Designing a minibinder against ArsN2

The target is the arsenic resistance N-acetyltransferase ArsN2 from Sporomusaceae.

Target sequence: MHPASPDDLSDIKSLLTGNGLPTDGIAEHLSNFLTADKNGVVGIIGLELSERDALLRSLAVSGDWRKRGLGSTLITQALEMARQMGAITAYLLTNTAEQFVTRWGFTPIDRNEIPANLLKNSALAASCPTSSTCMQKNL

Starting binder sequence: SLEKLFEFLKALYESGSEEGFKKVEKILEILRKRLDYLRKQGEKGKKKFKKYQKFMQRAYKIYLRFKEKREKEKN

This is the structural model for those sequences.
């Protein structure tokens, strides 16, 4: 896995669109994303930091690569990166992955428990309806 | 001195050596311990924490590219 680059942008947009995820603002925040490559980008996850807090977002895996552990690898690597950056709490927003992420110790929280600075910057990624489930994990 | 450290990390990456990779890993560990210390300083450490966290983000990207380069060369 490696940081996303401008050369990956078209592949990233296609992957996100294929997973029903928004693509607005991705170009401005490429440095916040990690990608997995096989023949092109087959997986992506976003990581945003605000001091001791991290937000994981925009997890997407190509259909050809689903159920091969790539989603687990992406989450594990993003959590490790967050720890290395000095974060002690990780958050995520999801409509569809709630049960999947509980394996990493994420538990539901109210949206108002997410640090406001983290959500303010995350709004640029424009990922989600207000109905998204908010999750938290201590790192 | 962080600028010198970054150039050193880039040089280790360019070398491609196993010893170079282990040095990058050790440097990241030292930086992580520095971040933990600054975080525990609370408000007094906040400015330096932000500075070192931004540096750590740049340094970690070198580590990821180096790690991937090593994996490709094994195949």
């Amino acid at each position: 896995m490696h940081p996303a680059s401008p050369d990956d942008l078209s592949d990233i947009k296609s992957l996100l669109t294929g997973n029903g995820l928004p693509t607005d603002g991705i170009a401005e925040h490429l440095s916040n994303f990690l990608t997995a490559d096989k023949n092109g980008v087959v997986g992506i996850i976003g990581l945003e930091l605000s001091e001791r807090d991290a937000l994981l977002r925009s997890l997407a895996v190509s259909g050809d690569w689903r159920k091969r552990g790539l989603g687990s690898t992406l989450i594990t690597q993003a959590l490790e990166m967050a720890r290395q950056m000095g974060a002690i709490t990780a958050y995520l927003l999801t409509n569809t992955a709630e049960q999947f992420v509980t394996r990493w110790g994420f538990t539901p929280i109210d949206r108002n428990e997410i640090p406001a600075n983290l959500l303010k910057n995350s709004a640029l990624a424009a990922s989600c309806p207000t109905s998204s489930t908010c999750m938290q994990k201590n790192l | 001195s962080l600028e010198k450290l970054f150039e050193f990390l880039k040089a280790l990456y360019e070398s491609g050596s196993e010893e170079g990779f282990k040095k990058v890993e050790k440097i990241l560990e030292i930086l992580r311990k520095r971040l933990d210390y600054l975080r525990k300083q609370g408000e007094k450490g906040k400015k330096k924490f932000k500075k070192y966290q931004k540096f750590m983000q740049r340094a970690y990207k070198i580590y990821l590219r180096f790690k991937e380069k090593r994996e490709k060369e094994k195949n």

All structures and binding effects described here are computed predictions, and none has been measured.

1. The first design gives the binder aspartate in place of Arg32, leucine in place of Lys50 and tryptophan in place of Leu64. It is predicted to bind far more weakly than the starting sequence, which remains the reference, meaning the best design so far. In the reference, Arg32 on helix 2 rests against target Gln84, while on helix 3 Lys50 forms a salt bridge with target Glu51 and Leu64 meets target Pro3. The variant has no reliable pose, so lost charge pairing and excess bulk are only possible explanations.

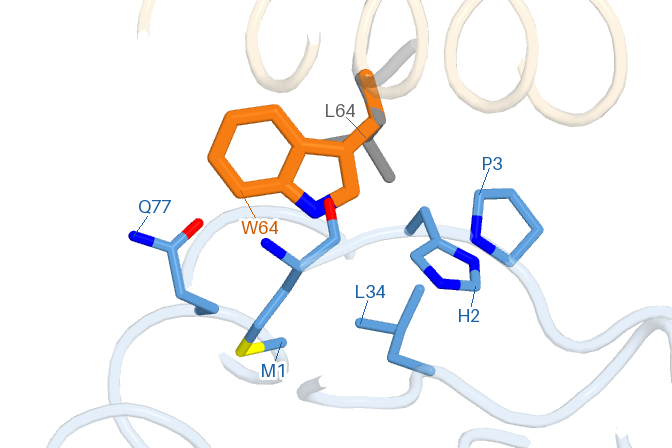
Tryptophan in place of binder Leu64, overlaid on the reference pose near target His2, Pro3 and Leu34, with the old side chain gray, the new one orange and target residues blue. Only one of the repeated predictions is pictured each time, with dashes for its possible hydrogen bonds; only those that persist from model to model count as bonds in the text.

2. Arginine in place of Lys50, alanine in place of Lys61 and arginine in place of Glu73, all on helix 3, are together predicted to be helpful. Arg50 keeps the salt bridge to target Glu51, and binder Lys46 now packs against that glutamate besides pairing with its charge. Ala61 only grazes target Pro3, where the lysine sat firmly, and position 73 makes no lasting contact either way. A snugger fit around Glu51 may explain the gain, though no swap is isolated. This design becomes the reference.

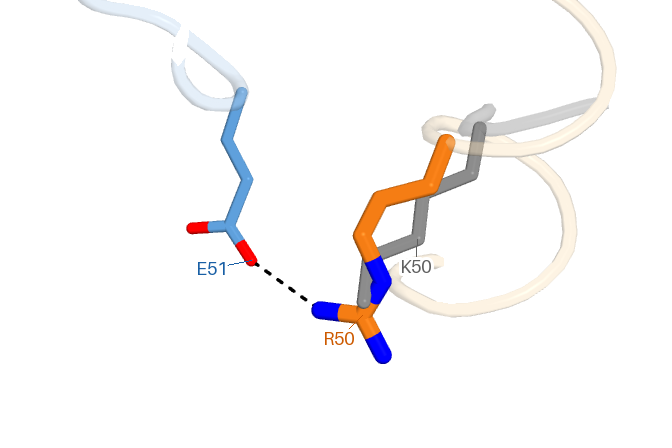
Arginine in place of binder Lys50, beside target Glu51.

3. With glutamine in place of Arg32, leucine in place of Phe49 and leucine in place of Arg50, predicted binding is much weaker, and the reference stays. No convincing complex emerges. Phe49 on helix 3 had covered target loop residues Glu51 and Gly86, and leucine offers less surface there. The design also gives up the arginine against target Gln84 and the positive charge at position 50, so the blame cannot be divided.

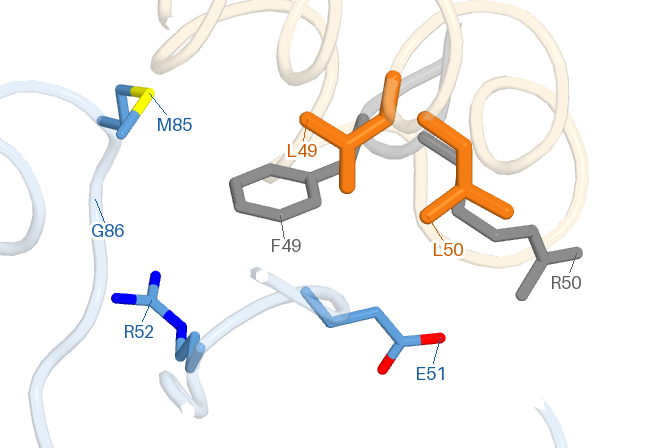
Leucines in place of binder Phe49 and Arg50, near target Glu51, Arg52, Met85 and Gly86.

4. Phenylalanine in place of Tyr60 and asparagine in place of Leu64 are predicted to be very harmful as a pair, and neither is kept. In the reference, Tyr60 on helix 3 lies across Met81, Gln84 and Met85 of a target helix. Phenylalanine retains the ring but lacks the hydroxyl, while asparagine offers a polar amide to the nonpolar ring of target Pro3. Either could matter, but the pose is too uncertain to tell.

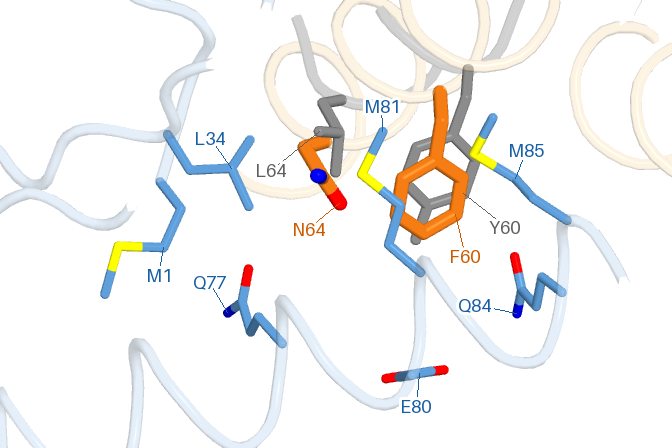
Phenylalanine in place of binder Tyr60 and asparagine in place of Leu64, near target Leu34, Met81, Gln84 and Met85.

5. This design has isoleucine in place of Gln53, tryptophan in place of Gln57 and glutamate in place of Arg65. Predicted binding falls sharply, with no dependable pose, so it is dropped. Gln53, in the middle of helix 3, had hydrogen bonded to the backbone of target Glu51 and Met85, which an isoleucine side chain cannot do. Gln57 had fitted against target Leu49 and Met85, where tryptophan may be too large. Arg65 had only brushed target Pro3.

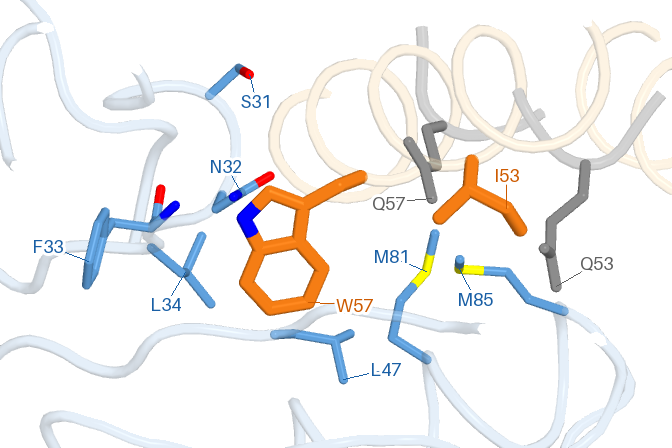
Tryptophan in place of binder Gln57 and isoleucine in place of Gln53, near target Leu34, Leu47, Met81 and Met85.

6. Methionine in place of Leu64, lysine in place of Arg65 and alanine in place of Glu68 give a design predicted to bind more weakly, and the reference stands. Met64 actually reaches further than leucine, touching target His2 and Leu34 as well as Pro3. However, Lys65 loses the light touch on Pro3, and Ala68 loses the glutamate's packing against His2. Those losses may outweigh methionine's wider reach.

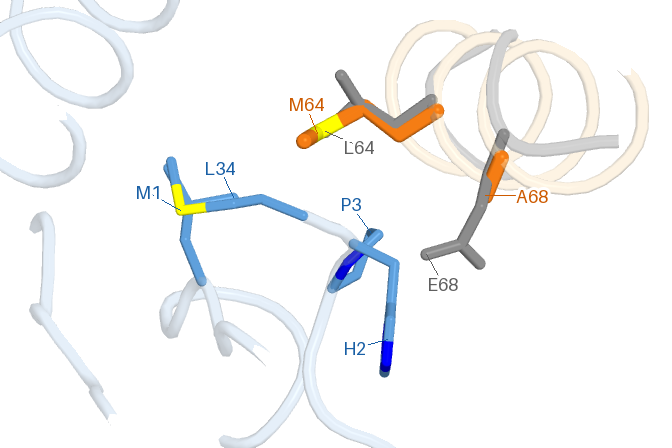
Methionine in place of binder Leu64 and alanine in place of Glu68, near target Met1, His2, Pro3 and Leu34.

7. Alanine in place of Arg34 and tyrosine in place of Glu68 are predicted to be harmless, with no clear gain, so the reference is unchanged. Binder position 34, on helix 2, does not engage the target with either side chain. Tyr68 packs against target His2 as glutamate did, and binder Arg65 settles onto target Pro3. The contact with His2 apparently does not need a negative charge.

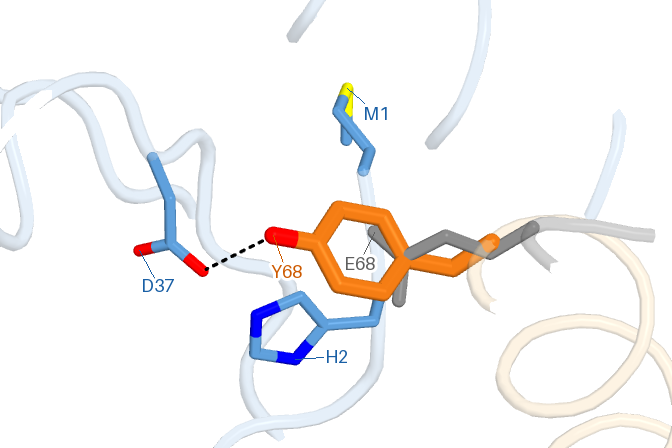
Tyrosine in place of binder Glu68, near target Met1, His2 and Asp37.

8. Next come arginine in place of Lys46, phenylalanine in place of Gln53 and serine in place of Met56. The combination is predicted to be strongly harmful and is set aside. Without a trustworthy pose, the old contacts are the only guide. Arginine preserves the charge that paired with target Glu51, but phenylalanine cannot make the backbone hydrogen bonds of Gln53. Serine is probably too short to cover target Gln84 and Met85 as Met56 did.

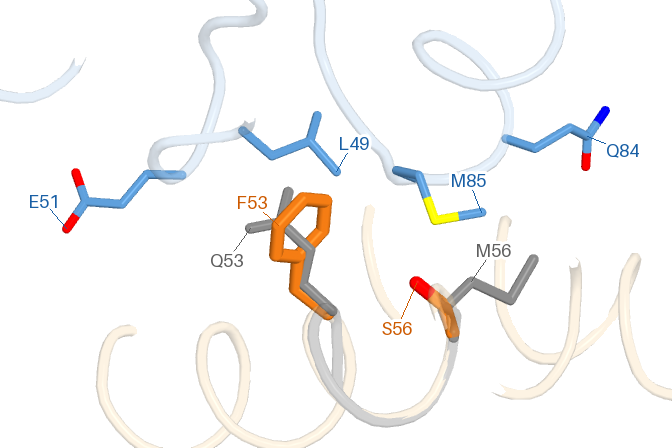
Phenylalanine in place of binder Gln53 and serine in place of Met56, overlaid on the reference pose near target Leu49, Glu51, Gln84 and Met85.

9. Lysine in place of Arg34, lysine in place of Arg50 and tyrosine in place of Arg70 leave predicted binding about the same, and are not carried forward. Binder positions 34 and 70 have no steady contact before or after. Lys50 packs against target Glu51 and forms the salt bridge just as arginine did. Either basic residue seems to serve, which cautions against crediting Arg50 alone for the gain in design 2.

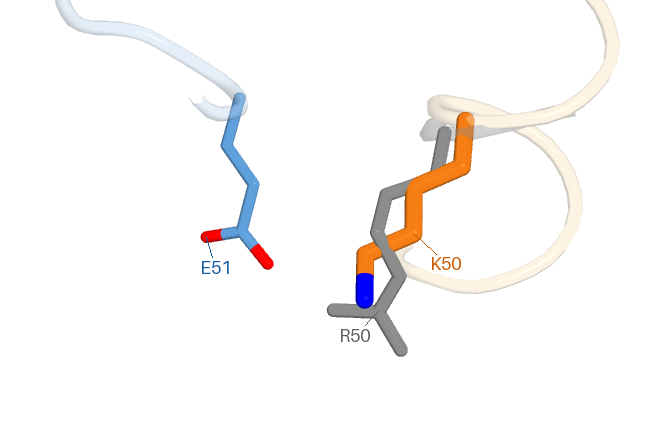
Lysine in place of binder Arg50, beside target Glu51.

10. A design with glutamine in place of Arg50 and tryptophan in place of Tyr60 is predicted to bind more weakly than the reference, which is retained. Gln50 still reaches target Glu51, but with a neutral hydrogen bond instead of a salt bridge. Trp60 covers target Met81, Gln84 and Met85 as tyrosine did, while binder Arg39 loses its contact with target Arg52. The missing charge is a plausible cause, although the larger ring could also shift the fit.

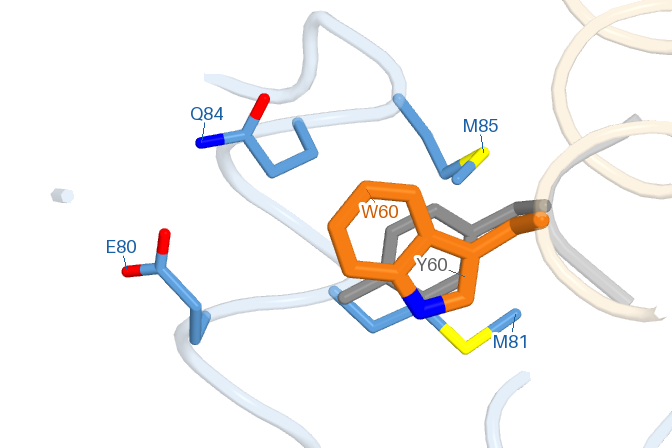
Tryptophan in place of binder Tyr60, near target Glu80, Met81, Gln84 and Met85.

11. Glutamine in place of Met56 and tyrosine in place of Glu68 yield a design predicted to bind more tightly, and it becomes the reference. Gln56 keeps methionine's packing against target Met85 and trades packing on Gln84 for a hydrogen bond to that residue's backbone. Tyr68 stays against target His2 and also hydrogen bonds to Asp37 on a target strand. Tyr68 brought no clear gain in design 7, which points toward Gln56, but the Asp37 bond was absent then, so both may contribute.

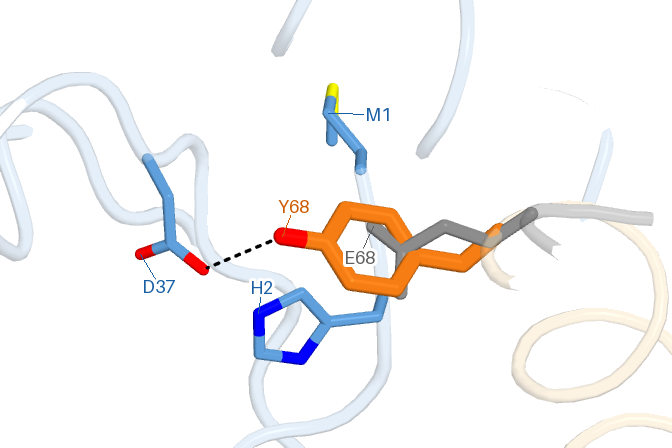
Tyrosine in place of binder Glu68, with target Met1, His2 and Asp37.

12. Valine in place of Arg32, valine in place of Leu64 and lysine in place of Tyr68 are predicted to do a great deal of harm, and are discarded. The design has no well-defined pose. Valine is shorter than the side chains that reached target Gln84 and Pro3, and its branching near the backbone suits helices poorly. Lysine removes the ring that lay against target His2. Several contacts may therefore weaken at once.

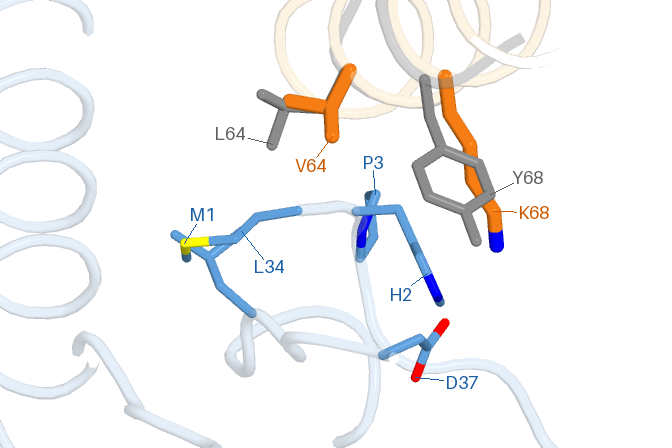
Lysine in place of binder Tyr68 and valine in place of Leu64, overlaid on the reference pose near target His2, Pro3, Leu34 and Asp37.

13. With lysine in place of Arg50 and asparagine in place of Gln53, the binder is predicted to bind far more weakly, and the reference holds. No reliable pose is found. Lys50 was tolerated in design 9, so suspicion falls on Asn53. It has the same amide as glutamine but is one methylene shorter, and may fail to reach the backbone of target Glu51 and Met85.

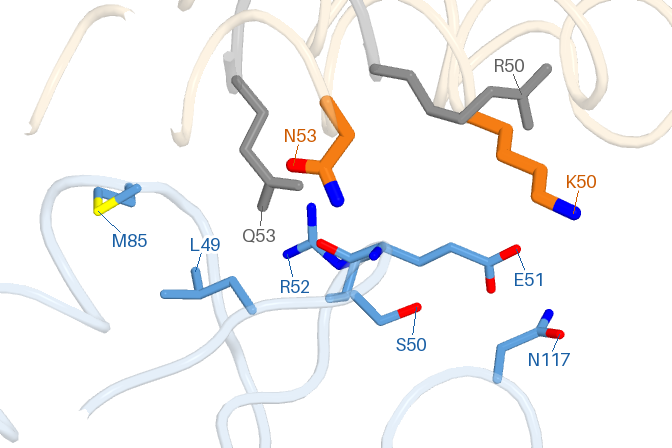
Asparagine in place of binder Gln53 and lysine in place of Arg50, near target Leu49, Glu51, Arg52 and Met85.

14. Threonine in place of Ser17, lysine in place of Ala61 and glutamate in place of Lys69 are predicted to be harmful, so none is adopted. Binder positions 17, in a loop, and 69, on helix 3, have no persistent target contact with either residue. Lys61 packs against target Pro3 and Ser31, more than alanine managed, while binder Leu35 loses contact with target Gly86. These contacts do not clearly explain the decline, though design 2 also favored the version with Ala61.

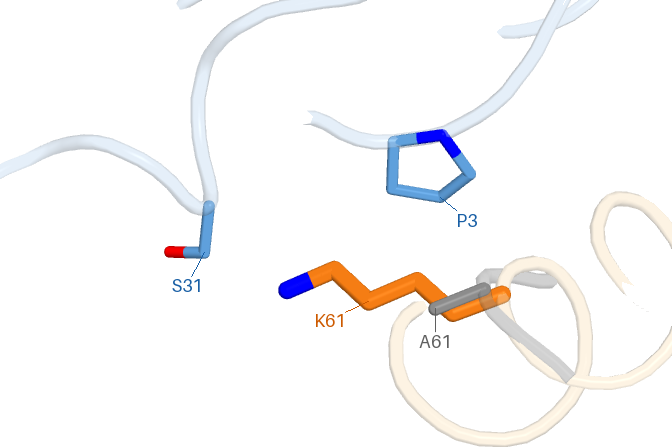
Lysine in place of binder Ala61, near target Pro3 and Ser31.

15. Phenylalanine in place of Tyr60 comes here with methionine in place of Lys67. Predicted binding is much weaker, the pose is uncertain, and the reference stays. Lys67 had only skimmed target Gln77, whereas Tyr60 sat against target Met81, Gln84 and Met85. Phe60 also featured in the steep drop of design 4, suggesting that the hydroxyl matters. The modelled contacts show no hydrogen bond from it, so the reason remains open.

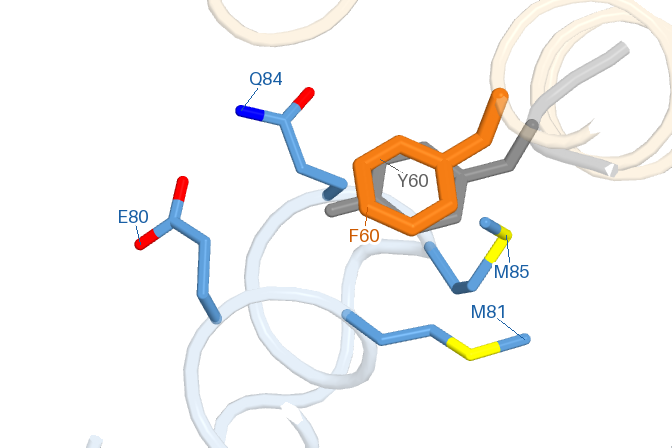
Phenylalanine in place of binder Tyr60, near target Glu80, Met81, Gln84 and Met85.

16. Tyrosine in place of Leu28, tyrosine in place of Lys46 and leucine in place of Arg50 are predicted to be severely harmful, and are not kept. Leu28 on helix 2 had made only glancing contact with target Gln84. The other swaps remove both positive charges that paired with target Glu51. That is the likeliest cause, and it fits the other designs carrying Leu50, although no credible pose is available to check it.

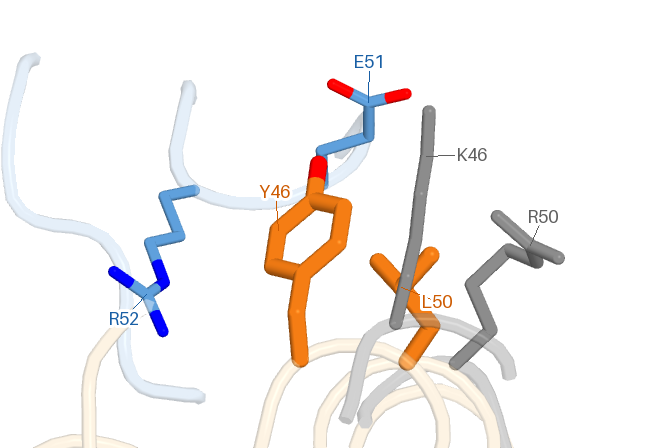
Tyrosine in place of binder Lys46 and leucine in place of Arg50, near target Glu51 and Arg52.

17. Arginine in place of Leu28 and arginine in place of Lys46 give a design predicted to bind more tightly, making it the new reference. The longer Arg28 packs against target Gln84, which leucine scarcely reached. Arg46 preserves the packing and salt bridge with target Glu51, so it probably was not the trouble in design 8. The fuller contact with Gln84 is the visible gain, but the two swaps are not separated.

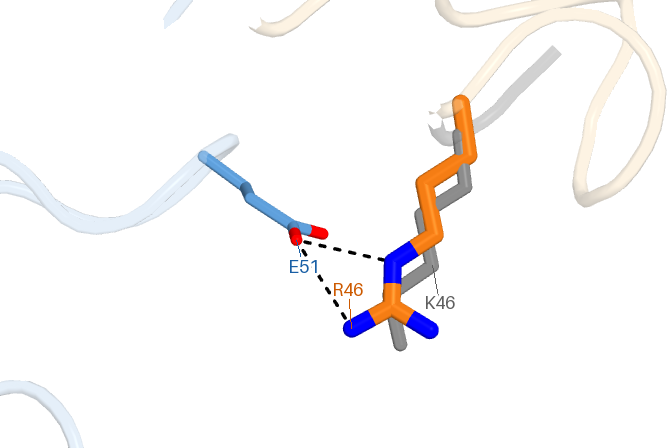
Arginine in place of binder Lys46, beside target Glu51.

Design 17 is the best overall, with a confidently modelled interface and predicted binding far tighter than the start. It carries Arg28, Arg46, Arg50, Gln56, Ala61, Tyr68 and Arg73 from designs 2, 11 and 17.

Final binder sequence: SLEKLFEFLKALYESGSEEGFKKVEKIREILRKRLDYLRKQGEKGRKKFRKYQKFQQRAYAIYLRFKYKREKRKN

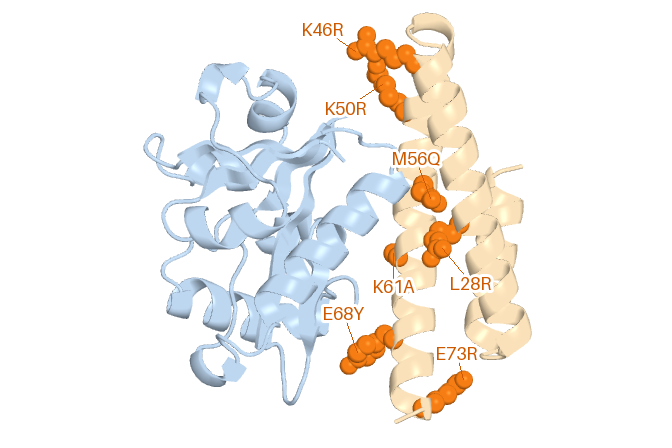
The whole final complex, with the target pale blue, the binder pale orange and side chains that differ from the start as orange spheres.

For this target, the predictions favor positive side chains at binder positions 46 and 50 to pair with target Glu51, with Phe49 alongside. Around target Met81, Gln84 and Met85, they favor tyrosine at 60 and glutamines at 53 and 56, whose amides reach the target backbone. Gln57 and Leu35 add packing on Met85, arginines at 28 and 32 lie against Gln84, and Arg39 meets target Arg52, Gly86 and Ile88.

At the target's N-terminus, the favored arrangement is binder Leu64 and Arg65 against Pro3, a small residue at 61, and tyrosine or glutamate at 68 against His2. The tyrosine's hydrogen bond to target Asp37 is absent from the final model, so it should not be counted on.

The predictions disfavor removing the charge at binder position 50, shortening Gln53 or making it nonpolar, changing the ring at 60, and replacing Arg32 or Leu64. Since every swap comes with others, these warnings rest on recurring patterns rather than isolated tests.